# Reading a minibinder interface with ATP synthase subunit delta

Target, ATP synthase subunit delta: MSVTIVSKRYASALFDIVLASSAVDETEKELNEIKKVLKADQELNDFLVHPKITADKKKHLIAEAFKGVSTHVLHTMYLLIDRGRTNIFSEMTSEFVKLANRTKQIDDAIVYSVKPLSGAEIQSLSEVFAKKAGVTSLRVENVIDKDLIGGVKIRIGNRIYDGSVSGKLSRIERQLAGENR

Starting minibinder, 63 residues: PSREESKRIFEEGYKIFKKNIDKVIRGDKEIKAILKFIFDKYFDIFEEFVDDEEFVKYYLIVN

The predicted pose of the binder on its target:
């Protein structure tokens, strides 16, 4: 069975468990922290894959090295040790992050406008541009820029949607945002 | 016992295991201990006949 398939299954199982207890963000942080340590410490990696070191010794080291890590993450590492699959941890973490990102597909956006936007206008823009950006939602901050020549400008990450919003185009775009309901 | 007989015995026990797993998720410590004992006793059979994702979930739930 490929490392990718096994990694996805472990990540999916862990994700489902920690989602139910609202611990996805904490778990993601812990997994990424462990991944960084394992990437930086070749001696630790060599210890974990060493065929002559017992599973109990490997688990003891992991418990000491990552003291304070949540029970589910620790027990996931114990299972990887028991099944001789510690080599999948990095890809498993990547797959977990993908799952976490899908549930929290929230990007930050800055909307520049000449006048303050209403809550309803911000919500409509958020829905339309979240879809365009390929995310579930946008966390929108409205910034006033009186130097704009009409309309709005939206920055999402490194992308800029400099759509001057005229009367007709603005009405059409807002109508499309309402139809996404 | 044969592989086929082991699978049949496992399937009956597995139905009982699955029926009670929700109680463990809700925090029933007595049921947790019982299911952990069953899971540990039949670990190799669980590994063989349970889908990998479900196997990992059950491991995490009972431990």
């Amino acid at each position: 069975m490929s490392v990718t398939i096994v990694s996805k299954r472990y990540a999916s199982a862990l994700f489902d468990i920690v989602l139910a207890s609202s611990a996805v963000d904490e778990t993601e942080k812990e997994l990424n922290e462990i991944k960084k340590v394992l990437k930086a410490d070749q001696e630790l990696n060599d210890f974990l894959v060493h065929p002559k070191i017992t599973a109990d010794k490997k688990k003891h080291l992991i418990a000491e090295a990552f003291k304070g890590v949540s029970t589910h993450v620790l027990h996931t590492m114990y299972l990887l040790i028991d099944r001789g699959r510690t080599n999948i941890f990095s890809e498993m973490t990547s797959e977990f992050v993908k799952l976490a990102n899908r549930t929290k597909q929230i990007d930050d956006a800055i909307v520049y406008s000449v006048k303050p936007l209403s809550g309803a206008e911000i919500q409509s823009l958020s829905e339309v541009f979240a879809k365009k950006a390929g995310v579930t939602s946008l966390r929108v901050e409205n910034v006033i820029d009186k130097d704009l020549i009409g309309g709005v400008k939206i920055r999402i990450g490194n992308r800029i949607y400099d759509g001057s919003v005229s009367g007709k185009l603005s009405r059409i775009e807002r109508q499309l945002a309402g139809e996404n309901r | 016992p044969s592989r086929e007989e082991s699978k049949r015995i496992f399937e009956e026990g597995y139905k009982i295991f699955k029926k009670n797993i929700d109680k463990v998720i809700r925090g029933d410590k007595e049921i947790k201990a019982i299911l952990k004992f069953i899971f540990d006793k039949y670990f190799d059979i669980f590994e063989e006949f349970v889908d990998d994702e479900e196997f990992v979930k059950y491991y995490l739930i009972v431990n």

The site is a largely helical surface. Target Y10, A13, L14, I17 and L79 supply nonpolar character, alongside H75 and the charged R9, D16, R83 and R85. The binder presents mainly its third helix, with a contribution from the second. All structures and binding outcomes here are computational estimates, and none has been measured.

Each design is compared with the parent sequence, meaning the best one up to that point.

## D52T

D52T, in binder helix 3, is expected to enhance affinity greatly. Aspartate forms a salt bridge with target R9. Threonine gives that up but rests against both R9 and Y10, where its methyl group may suit the aromatic ring. Elsewhere, binder F43 reaches target L79, and binder D44 and E47 gain salt bridges to target R83 and R85, respectively. T52 enters the parent sequence.

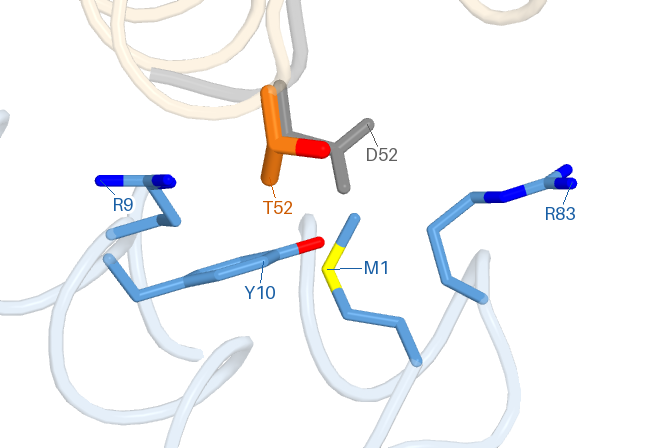
D52T beside target M1, R9, Y10 and R83, with the old side chain gray, the new one orange and target residues blue. Throughout, dashed lines are the polar contacts of just the one model drawn; the text follows the consensus of the predictions, so the two can differ.

## F17M and T52A

With F17M and T52A together, predicted affinity is lower. Binder position 17, in helix 1, makes no lasting target contact as either residue. Alanine at 52 still touches target R9 but loses Y10. That loss is a plausible cause, though F17M could also contribute. Neither replacement is kept.

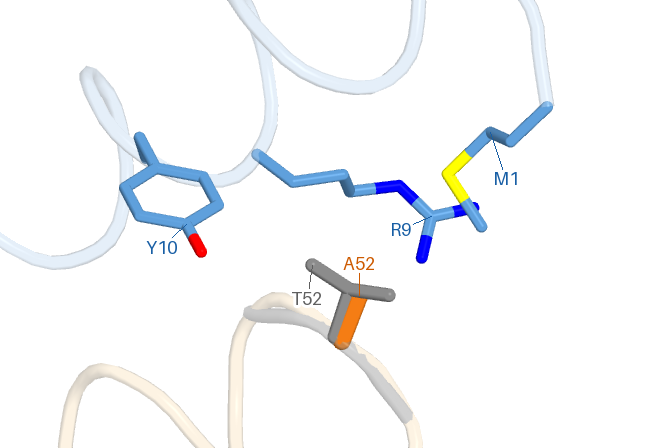
T52A with target M1, R9 and Y10.

## E47F

E47F, in helix 2, is predicted to weaken binding sharply. The parent's glutamate pairs with target R83 and R85, and phenylalanine cannot offset their positive charge. The variant has no reliable modelled placement, so the role of the lost salt bridges is an inference. E47 stays.

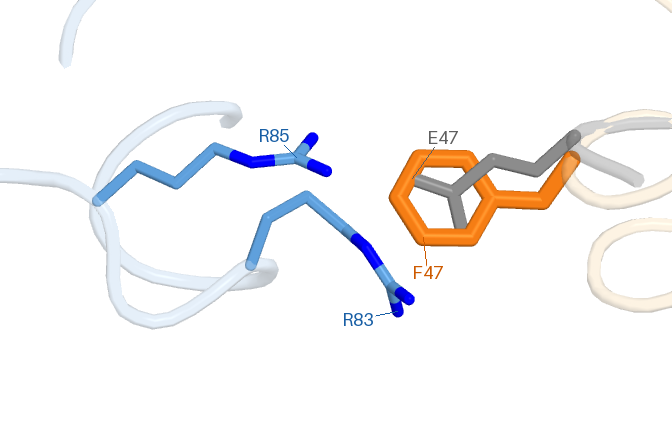
E47F laid onto the earlier design's pose, near target R83 and R85.

## E5R and T52E

The design combining E5R and T52E is expected to be a weaker binder. Position 5, in helix 1, stays clear of the target. Glutamate at 52 retains target R9 and Y10 and adds salt bridges to R9, R83 and R85. These attractive-looking contacts do not explain the decline, and the replacements' effects cannot be separated. Both are dropped.

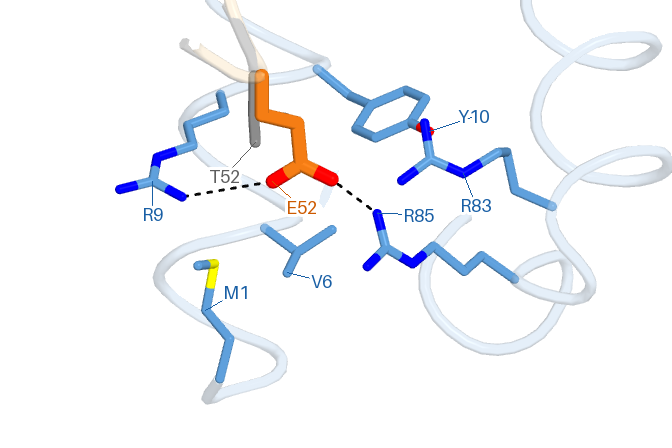
T52E among target M1, V6, R9, Y10, R83 and R85.

## E47D

E47D leaves predicted affinity about the same. The shorter aspartate keeps its contact and salt bridge with target R83 but loses R85. This suggests that an acid able to reach R83 is sufficient here. The parent sequence retains E47.

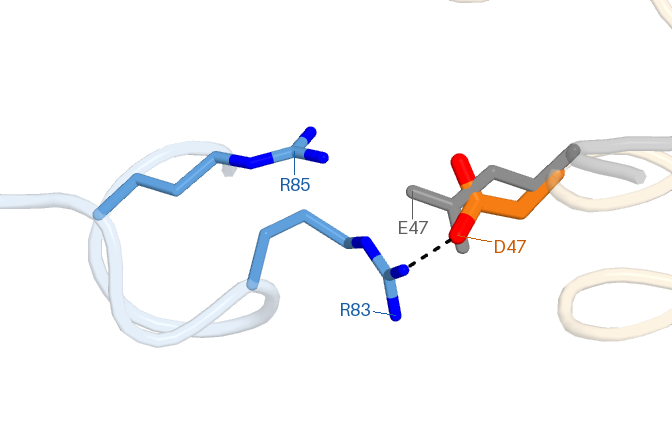
E47D beside target R83 and R85.

## V56E

V56E, in helix 3, is expected to reduce affinity severely. Valine nestles among target Y10, A13 and L79, whereas the variant cannot be positioned with confidence. Burying a carboxylate on this nonpolar patch would probably cost hydration with little in return. V56 remains.

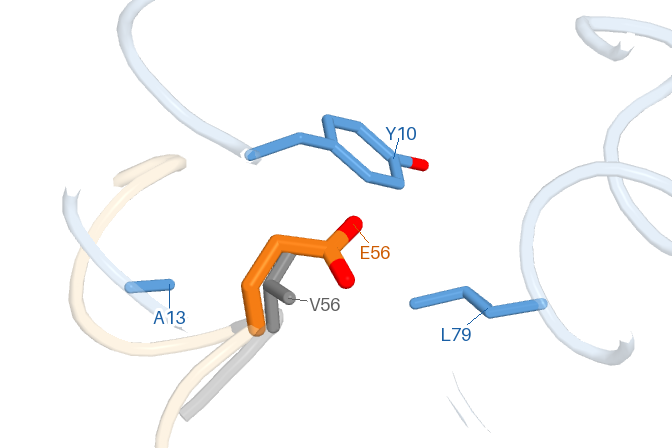
V56E overlaid on the earlier design's pose, with target Y10, A13 and L79.

## E53R

With E53R, also in helix 3, expected affinity is essentially unchanged. Glutamate lies along target R9, S12 and A13, close to the like charge of D16. Arginine keeps those contacts, hydrogen-bonds to S12 and forms a salt bridge with D16. Since either charge serves, the long side chain may matter more than its tip. The replacement is not adopted.

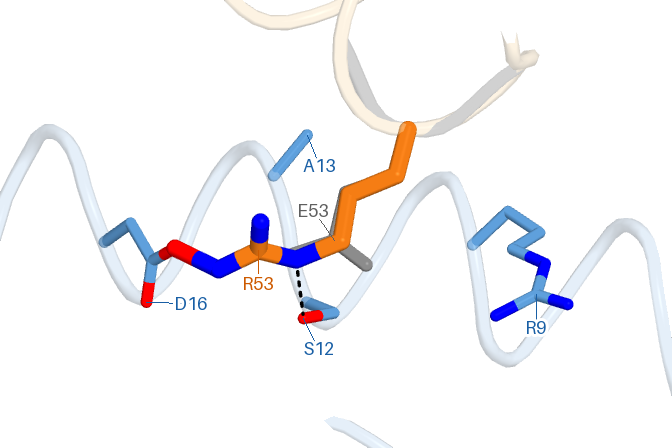
E53R with target R9, S12, A13 and D16.

## E53T

E53T makes the modelled interface deteriorate badly, leaving no trustworthy bound arrangement. Threonine may be too short to cover target R9, S12 and A13 as glutamate and arginine do, and its branching is less favorable in a helix. E53 stays.

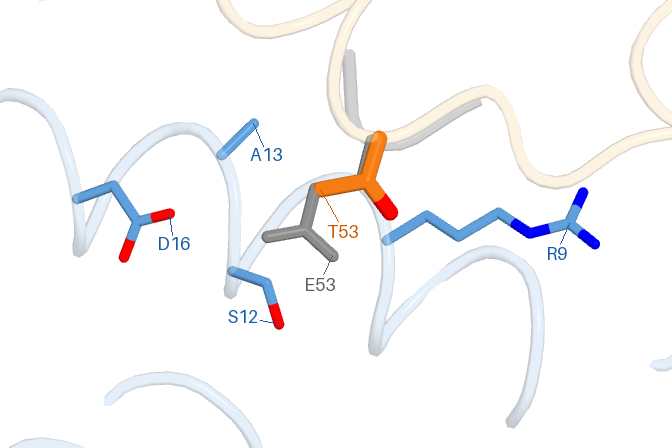
E53T near target R9, S12, A13 and D16.

## L60A

L60A is expected to give a much weaker binder. This helix 3 leucine fits against target L14, I17 and H75, and with alanine the complex becomes uncertain. A lone methyl group presumably leaves that hydrophobic space unfilled. L60 is retained.

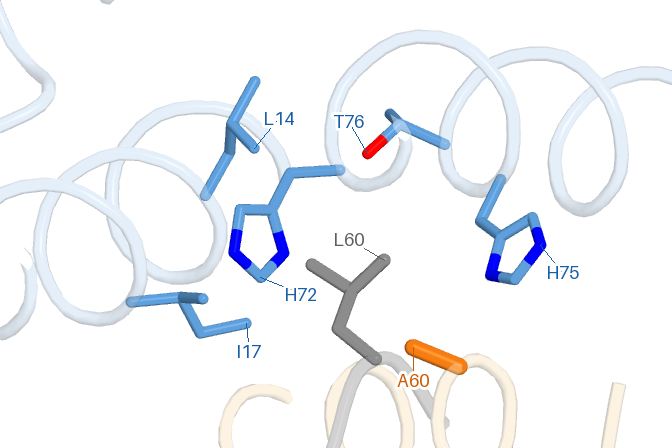
L60A with target L14, I17, H72, H75 and T76.

## V56Y and N63F

Predicted affinity is far lower with V56Y and N63F, and no convincing binding geometry emerges. In the parent sequence, V56 meets target Y10, A13 and L79, while the terminal N63 touches target H75. Tyrosine may be too bulky for valine's space, but either aromatic replacement could be responsible. Both are discarded.

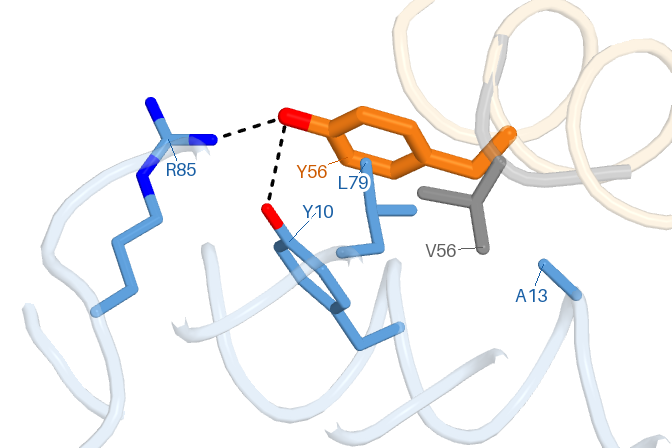
V56Y amid target Y10, A13, L79 and R85.

## E54I

E54I, in helix 3, is predicted to strengthen binding. Neither side chain holds a contact with the target, so the effect is probably indirect. Binder F43 gains target D82 and binder F55 gains target R83. Meanwhile, binder D44 loses its salt bridge to R83, and E47 keeps its own but no longer lies closely against that arginine. A small shift in the helices might account for this exchange. I54 joins the parent sequence.

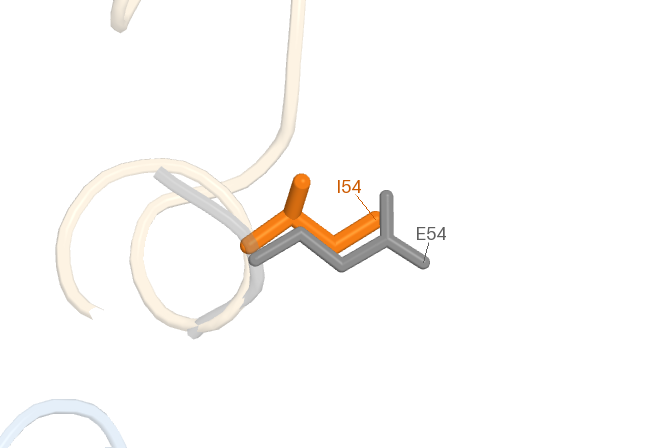
E54I, with no target residue close enough to draw.

## S6R and F17L

The modelled interface improves with S6R and F17L. Both positions are in helix 1, and neither engages the target before or after. A salt bridge appears between binder D51 and target R9, perhaps through an adjustment of the binder's fold. The credit cannot be assigned to either replacement alone, and both are carried forward.

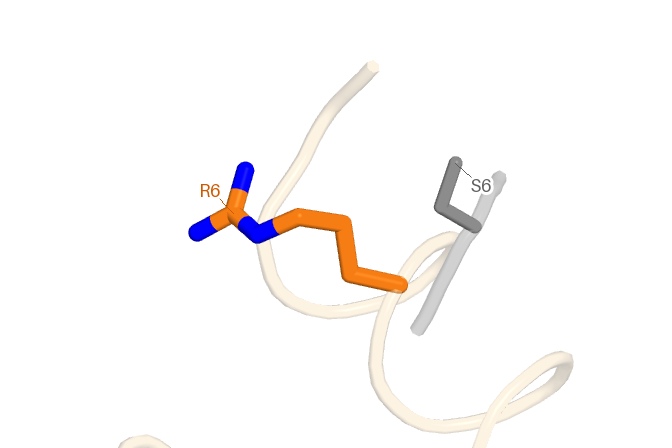
S6R, with no target residue near enough to be shown.

## D51P

D51P, in the loop before helix 3, is expected to reduce affinity. Proline removes the salt bridge to target R9 and makes no stable contact of its own. Binder E47 regains close contact with target R83, but binder F43 loses target D82 and binder F55 loses R83. Both the missing charge and a stiffer loop could matter. D51 stays.

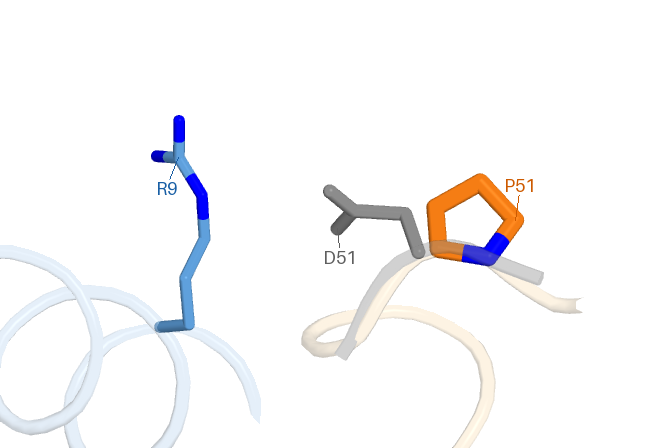
D51P beside target R9.

## E47L

E47L is predicted to weaken binding substantially. Leucine touches target R83 but cannot form glutamate's salt bridges to R83 and R85. The contacts of binder F43 with target D82 and binder F55 with R83 also disappear. Taken with the aspartate and phenylalanine designs, this points to a need for negative charge, and E47 is kept.

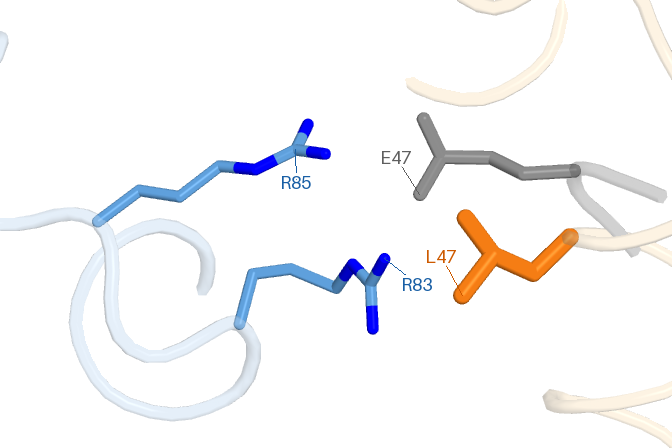
E47L with target R83 and R85.

## F55G

With F55G, in helix 3, the modelled interface deteriorates greatly. Phenylalanine covers target L79 and R83, while glycine offers no side chain and tends to destabilize helices. Binder F43 also loses target L79, D82 and R83, suggesting that the two rings support each other. New contacts from binder V50 to target R83, and hydrogen bonds from binder D51 to target R9 and Y10, apparently fail to compensate. F55 remains.

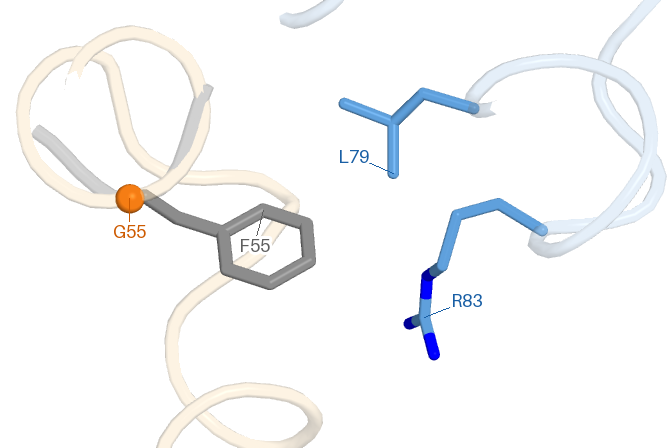
F55G near target L79 and R83.

## The resulting sequence

The best design overall carries S6R, F17L, D52T and E54I. It has a confidently modelled interface and is expected to be a much stronger binder than the starting one.

Final sequence: PSREERKRIFEEGYKILKKNIDKVIRGDKEIKAILKFIFDKYFDIFEEFVDTEIFVKYYLIVN

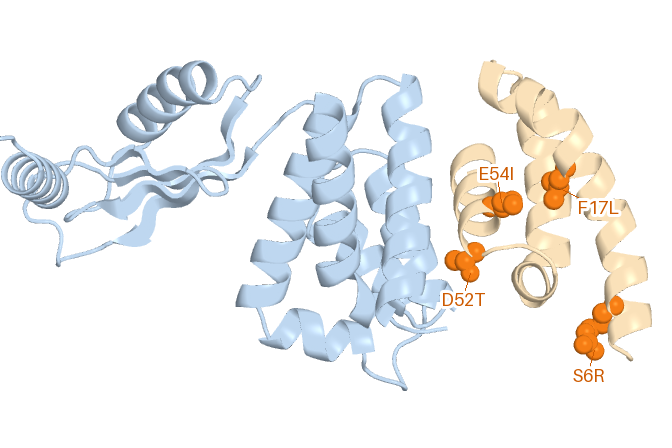
The final complex, with the target pale blue, the binder pale orange and side chains that differ from the start as orange spheres.

## What this target wants

The predictions favor a hydrophobic center on binder helix 3: compact V56 against target Y10, A13 and L79, a full-sized L60 against target L14, I17 and H75, and aromatic F55, aided by F43 from helix 2, over target L79 and R83. Binder K57, Y59 and I61 extend the interface but are not varied here.

Around that center, they favor threonine at binder position 52 beside target R9 and Y10, an acid at 47 facing target R83, aspartate at 51 near target R9, and a long side chain of either charge at 53. Positions away from the contact surface also count, as I54 and the R6/L17 pair suggest.

The changes to avoid, by these predictions, are charge at 56, drastic shortening at 55 or 60, threonine at 53, proline at 51 and hydrophobic residues at 47. Extra salt bridges alone do not guarantee higher predicted affinity.